Substitutions in a minibinder against a DUF1540 domain-containing protein

The target was a DUF1540 domain-containing protein from Bacillota: MRNRLECSVTACRHNDHNLCDLPGIKVEGPGARESRQTCCESFEPRNGGENSLCSSCGCASAETAIDCKAKNCTYNNDCRCEAECVCVGCSCSDVAGKSGTECCTFRQR

The starting binder had 81 residues: PSEEEVVRRVENLSPEEAVETLYRMYLERLIKSEEERELAKRHFLSAFRVYLEETGDRREALRKIIRSMLRYARRVRRRNQ

A model of the two together, with the target as the first chain:
Amino acid sequence: MRNRLECSVTACRHNDHNLCDLPGIKVEGPGARESRQTCCESFEPRNGGENSLCSSCGCASAETAIDCKAKNCTYNNDCRCEAECVCVGCSCSDVAGKSGTECCTFRQR
Amino acid sequence: PSEEEVVRRVENLSPEEAVETLYRMYLERLIKSEEERELAKRHFLSAFRVYLEETGDRREALRKIIRSMLRYARRVRRRNQ
Repeated sequence: MRNRLECSVTACRHNDHNLCDLPGIKVEGPGARESRQTCCESFEPRNGGENSLCSSCGCASAETAIDCKAKNCTYNNDCRCEAECVCVGCSCSDVAGKSGTECCTFRQR
Repeated sequence: PSEEEVVRRVENLSPEEAVETLYRMYLERLIKSEEERELAKRHFLSAFRVYLEETGDRREALRKIIRSMLRYARRVRRRNQ
């Protein structure tokens, strides 16, 4: 229940100095077998900005509820993430938008 | 009320009391689920403590948490429509 979320997706309007300002997020990827097949559904792009999708800096984390559809993840319990620390970042692709994000903590059961 | 007036109202409260007061001002009427209320309060308290540590400036940390709550309030209003 007490997830700490680190998010390096600086292109997201909810990312404030590497801290997500949402009390809860949704992670998609119902058929995911690896991290890059997940994404943050709560991602929204900043207006007017064409920044890099992510920054490498940021150690800040806040308590954030994580509803997750990636049922193949070992941390998923009835669509709720039970990992103590969760990291959301950018996939290796140059895909824009929420599809360019991924849950880096994903671990296939 | 203005951001600065709100800051002055809560700046001398404990972190827990400040977050509770701000929650009542900005979010209480918008969030209907008890679970979401609990999650929101825990989130904003944890975020405020991060902002306090990062800035070393209680007033600036309060400004950041107020802005964060207002952004969340806008998202909740859209969801409720």

The site lay mostly in target loops, where nonpolar Leu19, Leu22 and Pro23 sat among acidic Asp16, Asp21, Glu44 and Glu63. The binder faced it with helices 3 and 4. All structures and binding changes were computed, not measured. Each variant was built on and compared with the baseline, the best design up to that point. Substitutions were always in the binder.

Once Arg42 to Leu and His43 to Lys were made in helix 3, the predicted interaction was severely undermined. Arg42 had only grazed target Glu63, but His43 had nestled against target Asp21, Leu22 and Pro23 and hydrogen-bonded to the target backbone. The variant could not be placed reliably, perhaps because flexible lysine was a poor match for that compact ring.

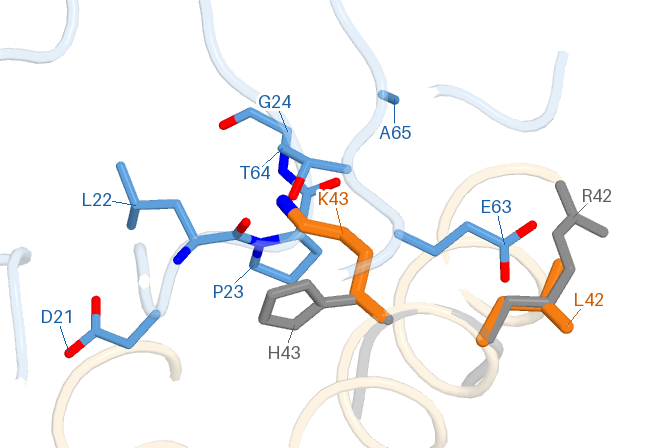
Arg42 to Leu and His43 to Lys overlaid on the baseline pose near target Leu22, Pro23 and Glu63, with old side chains gray, new ones orange and target residues blue. In every panel, a dashed line is a polar contact in that particular model; the text follows the consensus of the predictions, so the two can differ.

With Leu39 to Phe and Ser46 to Leu, predicted affinity fell far below the baseline. In helix 3, Leu39 had rested on target Ala65, and Ser46 had hydrogen-bonded to the backbone of target Glu63. No dependable complex emerged; added bulk or the missing hydroxyl could have been responsible.

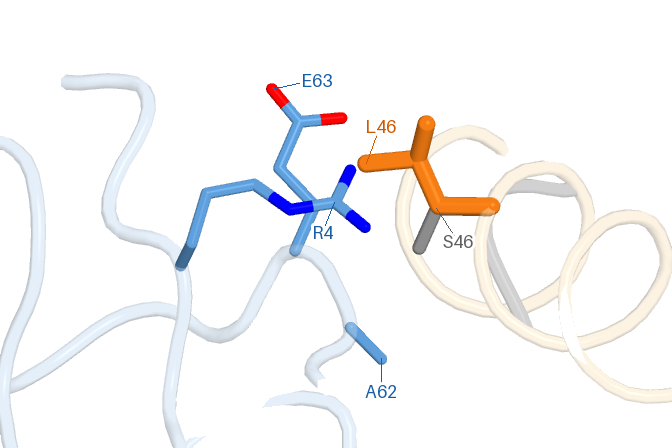
Ser46 to Leu on the baseline pose, near target Ala62 and Glu63.

Taken together, Arg42 to Lys and Ala47 to Phe appeared to strongly disfavor modelled binding. Ala47, in helix 3, had just reached target Leu19 and Ala62. A phenyl ring may not have fitted there, though the variant's placement was too uncertain to tell.

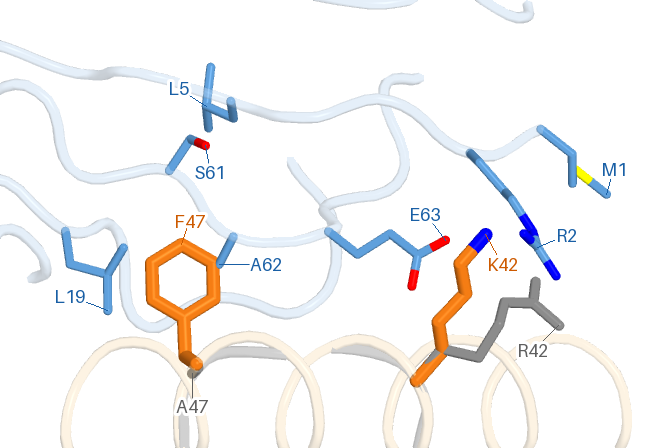
Arg42 to Lys and Ala47 to Phe on the baseline pose, near target Leu19, Ala62 and Glu63.

According to the model, His43 to Tyr with Ser46 to Trp greatly decreased binding. Both original side chains had hydrogen-bonded to the backbone of target Glu63. Larger rings probably could not preserve that close approach, and no convincing pose was found.

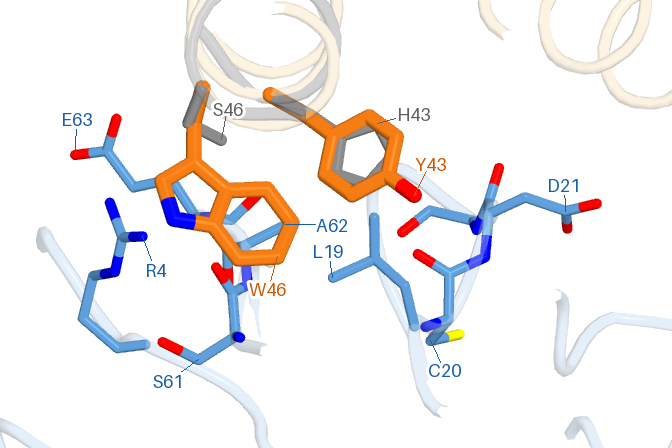
His43 to Tyr and Ser46 to Trp on the baseline pose, near target Leu22 and Glu63.

After Arg42 to Tyr and Phe44 to Ile, the predicted interaction was much weaker, with no settled arrangement. Phe44, in helix 3, had lain against target Pro23. Aromatic faces suit proline rings, and branched isoleucine may have lost that fit, although its effect was not isolated.

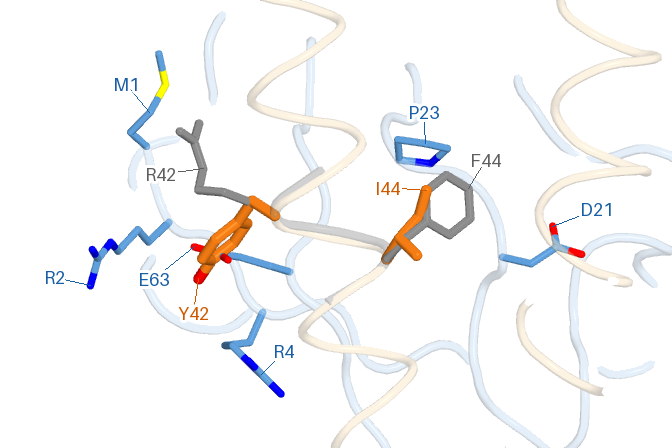
Arg42 to Tyr and Phe44 to Ile on the baseline pose, near target Pro23 and Glu63.

For Glu54 to Gln in helix 3 and Arg75 to Tyr in helix 4, predicted affinity improved greatly. Arg75 had hydrogen-bonded to target His14, touched target Leu22 and formed a salt bridge with target Glu44. Tyr75 instead lay against the same histidine and leucine, suggesting that this patch suited a ring. Gln54 made only glancing contact but removed a negative charge facing an acidic site. Binder His43 also gained a hydrogen bond to the backbone of target Cys20, and binder Ser68 to target Asp21. Both substitutions entered the baseline.

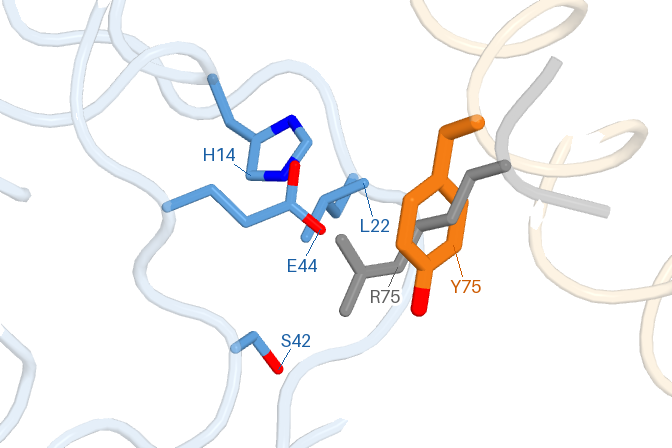
Arg75 to Tyr near target His14, Leu22 and Glu44.

As a pair, Arg42 to His and Arg71 to Asn appeared highly unfavorable to predicted binding. His42 still touched target Arg2, without the old like-charge pairing. In helix 4, however, Arg71's salt bridges to target Asp16 and Asp21 gave way to hydrogen bonds with target Asp21 and the backbone of target Arg13, and binder Ser68 lost its hydrogen bond. A neutral amide probably could not replace the charge.

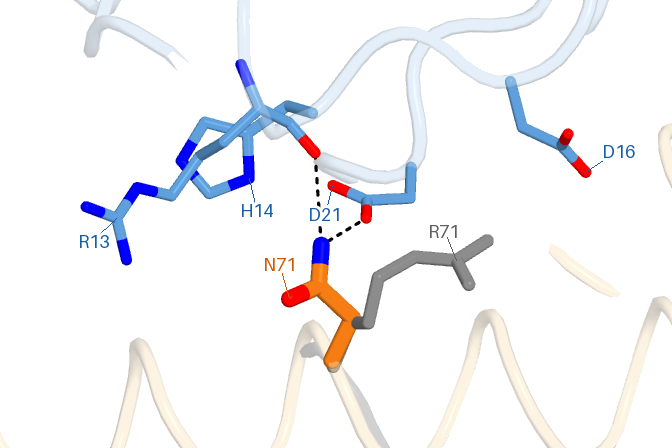
Arg71 to Asn near target Arg13, Asp16 and Asp21.

In the model, Leu39 to Tyr with Ala47 to Leu sharply decreased binding. Tyr39 stayed on target Ala65, and Leu47 made fuller contact with target Leu19 and Ala62, while binder Ser68 lost its bond to target Asp21. These contacts did not readily explain so large a drop.

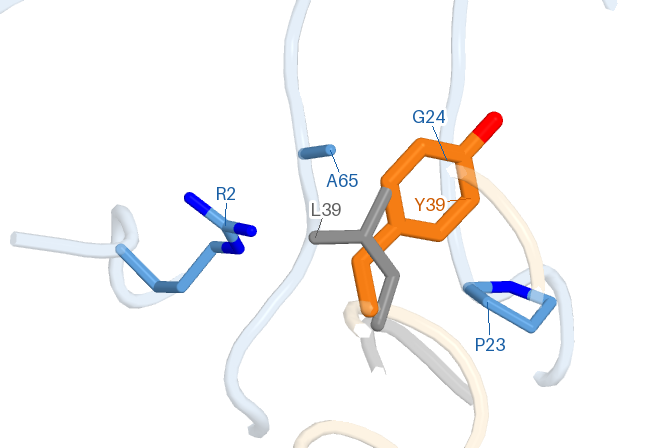
Leu39 to Tyr near target Pro23 and Ala65.

Once His43 to Tyr and Ala47 to Lys were made, the computed interaction was badly undermined, leaving no trustworthy pose. His43 had bonded to the target backbone at Cys20, Asp21 and Glu63. Tyrosine lacks its ring nitrogens, and lysine may have crowded target Leu19.

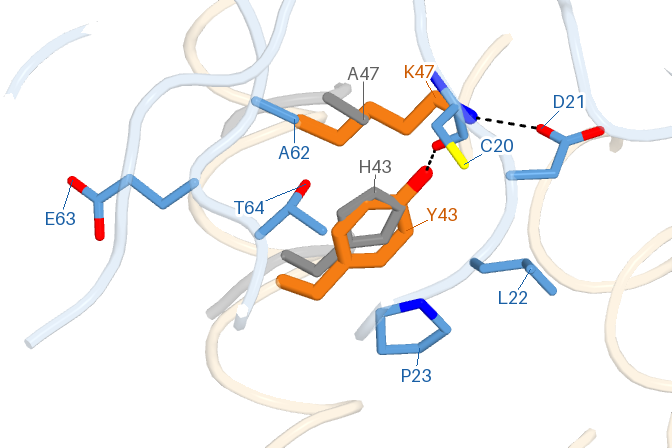
His43 to Tyr and Ala47 to Lys near target Cys20, Asp21 and Glu63.

With His43 to Arg and Ser68 to Thr, predicted affinity was greatly diminished and the binder's position became uncertain. Ser68, in helix 4, had bonded to target Asp21. That bond may have suffered, or arginine may have been too long for the histidine's niche.

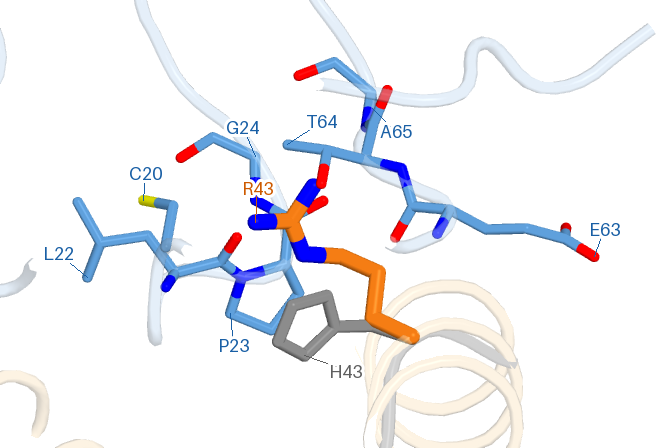
His43 to Arg on the baseline pose, near target Cys20, Pro23 and Glu63.

Together, Glu38 to Leu and Tyr75 to Leu appeared to weigh heavily against modelled binding, and no reliable complex formed. Glu38, in helix 3, had made no lasting target contact, so losing the ring against target His14 and Leu22 seemed the likelier cause.

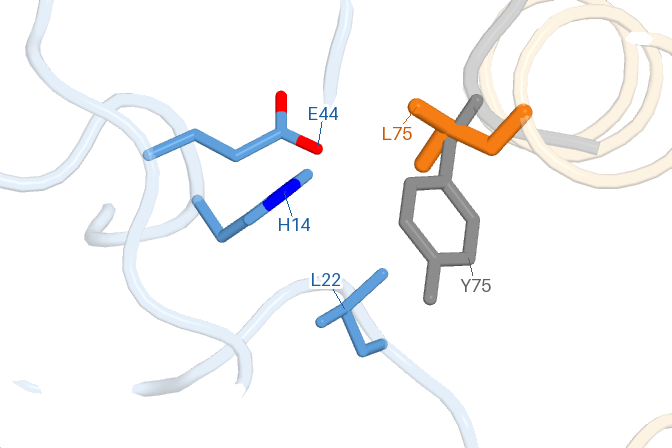
Tyr75 to Leu near target His14 and Leu22.

According to the model, His43 to Trp with Val50 to Asn reduced binding steeply. Val50, in helix 3, had covered target Leu19. The new geometry was unresolved, but an oversized indole and a polar amide facing leucine were both plausible liabilities.

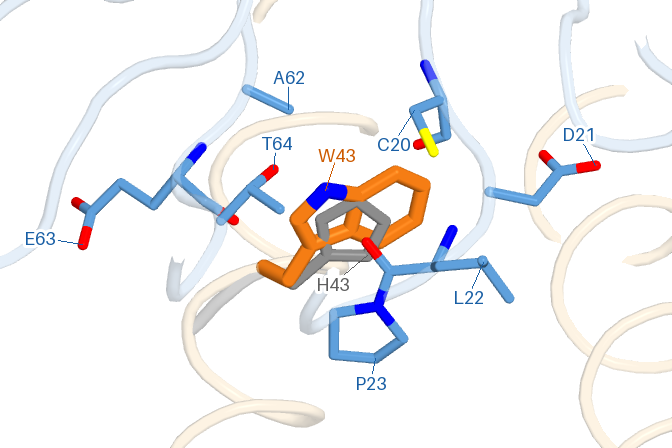
His43 to Trp on the baseline pose, near target Leu22, Pro23 and Glu63.

After Val50 to Glu and Tyr75 to Arg, the predicted interaction was far weaker and lacked a credible pose. Restoring arginine gave up the ring on target His14 and Leu22, while glutamate presumably brought a charge against nonpolar target Leu19.

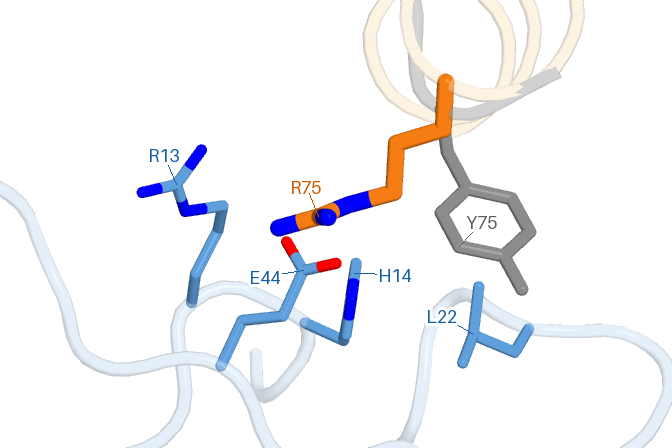
Tyr75 to Arg on the baseline pose, near target His14, Leu22 and Glu44.

For Leu39 to Glu and Arg71 to Leu, expected affinity dropped far below the baseline, with no clear docking. Both plausibly mismatched their surroundings: a charge where leucine had met target Ala65, and a hydrocarbon where arginine had paired with target Asp16 and Asp21.

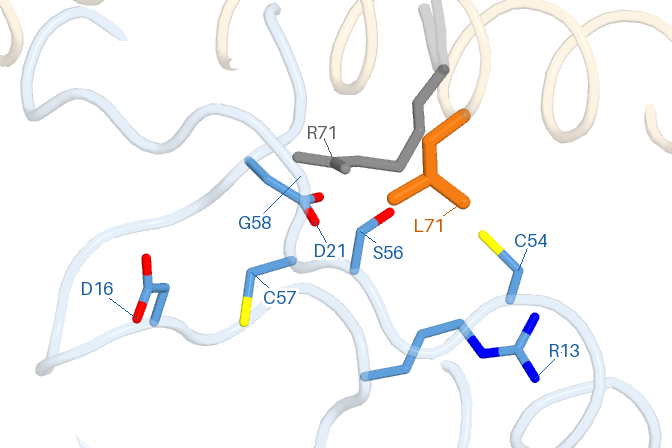
Arg71 to Leu near target Asp16 and Asp21.

In combination, Ile31 to Leu and His43 to Ser appeared to strongly disfavor predicted binding, leaving the pose in doubt. Ile31 sat in a loop without persistent target contact. Serine was probably too short to reproduce the histidine's backbone bonds and packing.

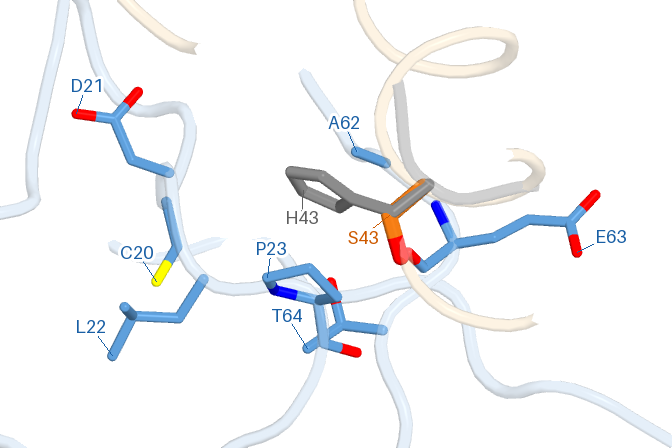
His43 to Ser on the baseline pose, near target Cys20, Asp21 and Glu63.

The model indicated that Lys64 to Arg with Ser68 to Thr, both in helix 4, increased binding. Lys64 had only brushed target Asp16 and His17, whereas Arg64 settled against that histidine. Thr68 traded serine's hydrogen bond to target Asp21 for packing, and binder Arg42 gained contact with target Glu63. A snugger fit may explain the gain, and both substitutions were carried forward. This also pointed to Arg43 as the problem in the earlier Thr68 variant.

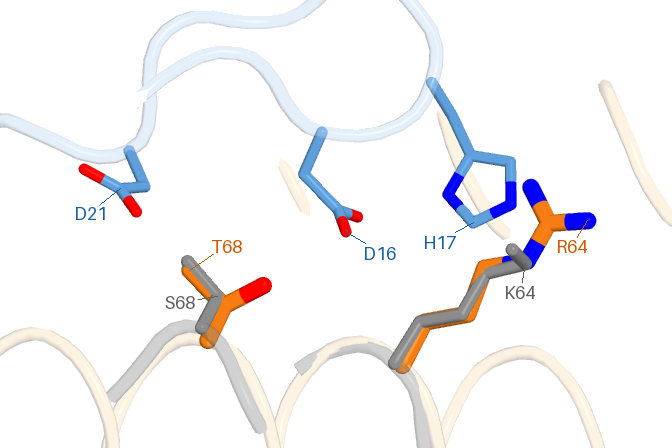
Lys64 to Arg and Ser68 to Thr near target Asp16, His17 and Asp21.

Once Ser46 to Ile and Arg71 to Lys were made, the predicted interaction was greatly weakened. Ile46 still touched target Ala62 and Glu63 but lacked serine's hydrogen bond. Lys71 kept the salt bridge to target Asp21 and reached the backbone of target Arg13, but lost target Asp16. Binder His43 also released target Cys20. Keeping the packing and charge was apparently not enough.

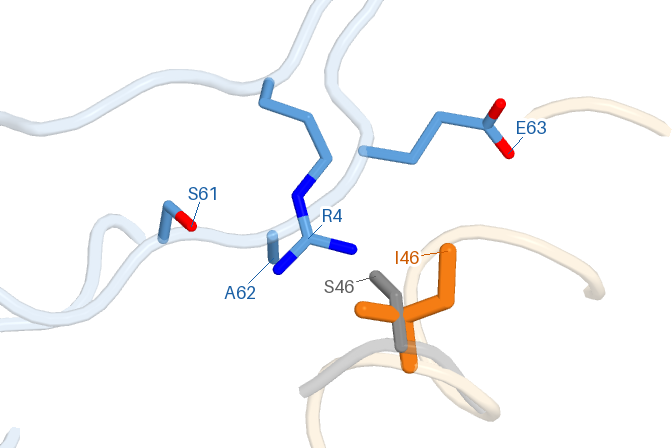
Ser46 to Ile near target Ala62 and Glu63.

With Glu35 to Leu and Arg71 to His, computed affinity was much diminished. Position 35, in helix 3, lost its faint contact with target Arg80. His71 hydrogen-bonded to target Asp21, but the salt bridges were gone, as was binder Arg42's packing against target Glu63. Short, mostly neutral histidine likely served the aspartates poorly.

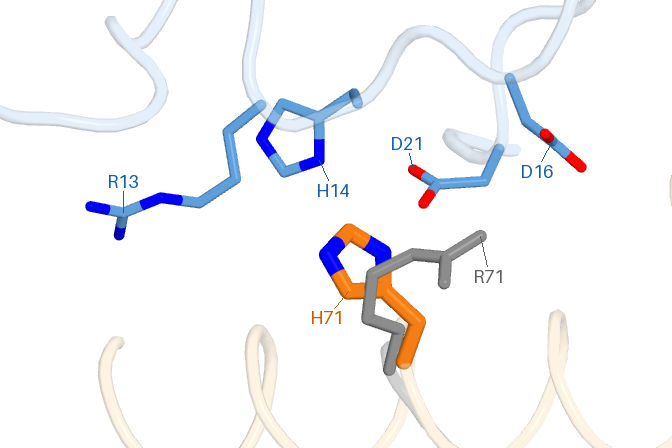
Arg71 to His near target Asp16 and Asp21.

Taken together, Ile31 to Leu and Phe44 to Tyr appeared to favor predicted binding. Leu31 remained without steady target contact. Where Phe44 had leaned on target Pro23, Tyr44 hydrogen-bonded to the backbone of target Asp21, and binder Thr68 gained contact with target Asp16. The added hydroxyl was a plausible cause, though not tested alone. Both substitutions were kept.

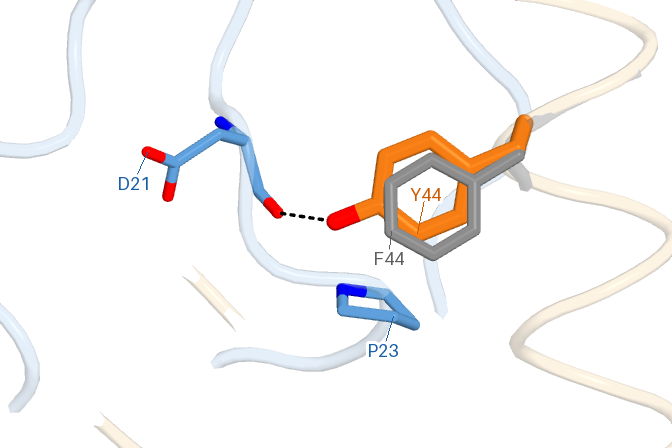
Phe44 to Tyr near target Asp21 and Pro23.

That variant was the best overall, predicted to bind far better than the start, and carried Leu31, Tyr44, Gln54, Arg64, Thr68 and Tyr75: PSEEEVVRRVENLSPEEAVETLYRMYLERLLKSEEERELAKRHYLSAFRVYLEQTGDRREALRRIIRTMLRYARYVRRRNQ

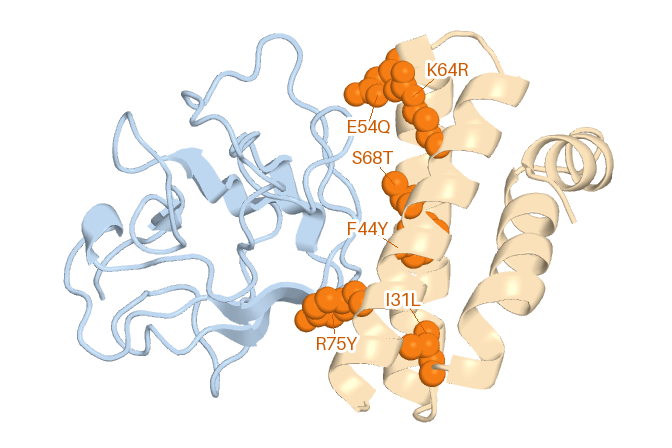
The final complex, with the target pale blue, the binder pale orange and side chains differing from the start as orange spheres.

Substitutions came in pairs, so preferences at single positions were inferred. On helix 3, the predictions favored side chains that hydrogen-bonded to the target's loop backbone: His43 to target Cys20 and Glu63, Tyr44 to target Asp21, small Ser46 to target Glu63, and Gln54 to target His17. Nonpolar Leu39 and Val50 covered target Ala65 and Leu19, with a small alanine preferred at 47. On helix 4, they favored Arg71 spanning target Asp16 and Asp21, Thr68 against the same pair, Arg64 on target His17, and aromatic Tyr75 over target His14 and Leu22. Binder Tyr51, Tyr72 and Arg78 also lined the interface but were never varied. The predictions argued against replacing His43 or Arg71, enlarging positions 39, 46 or 47, and putting polar or charged groups in place of Leu39 or Val50.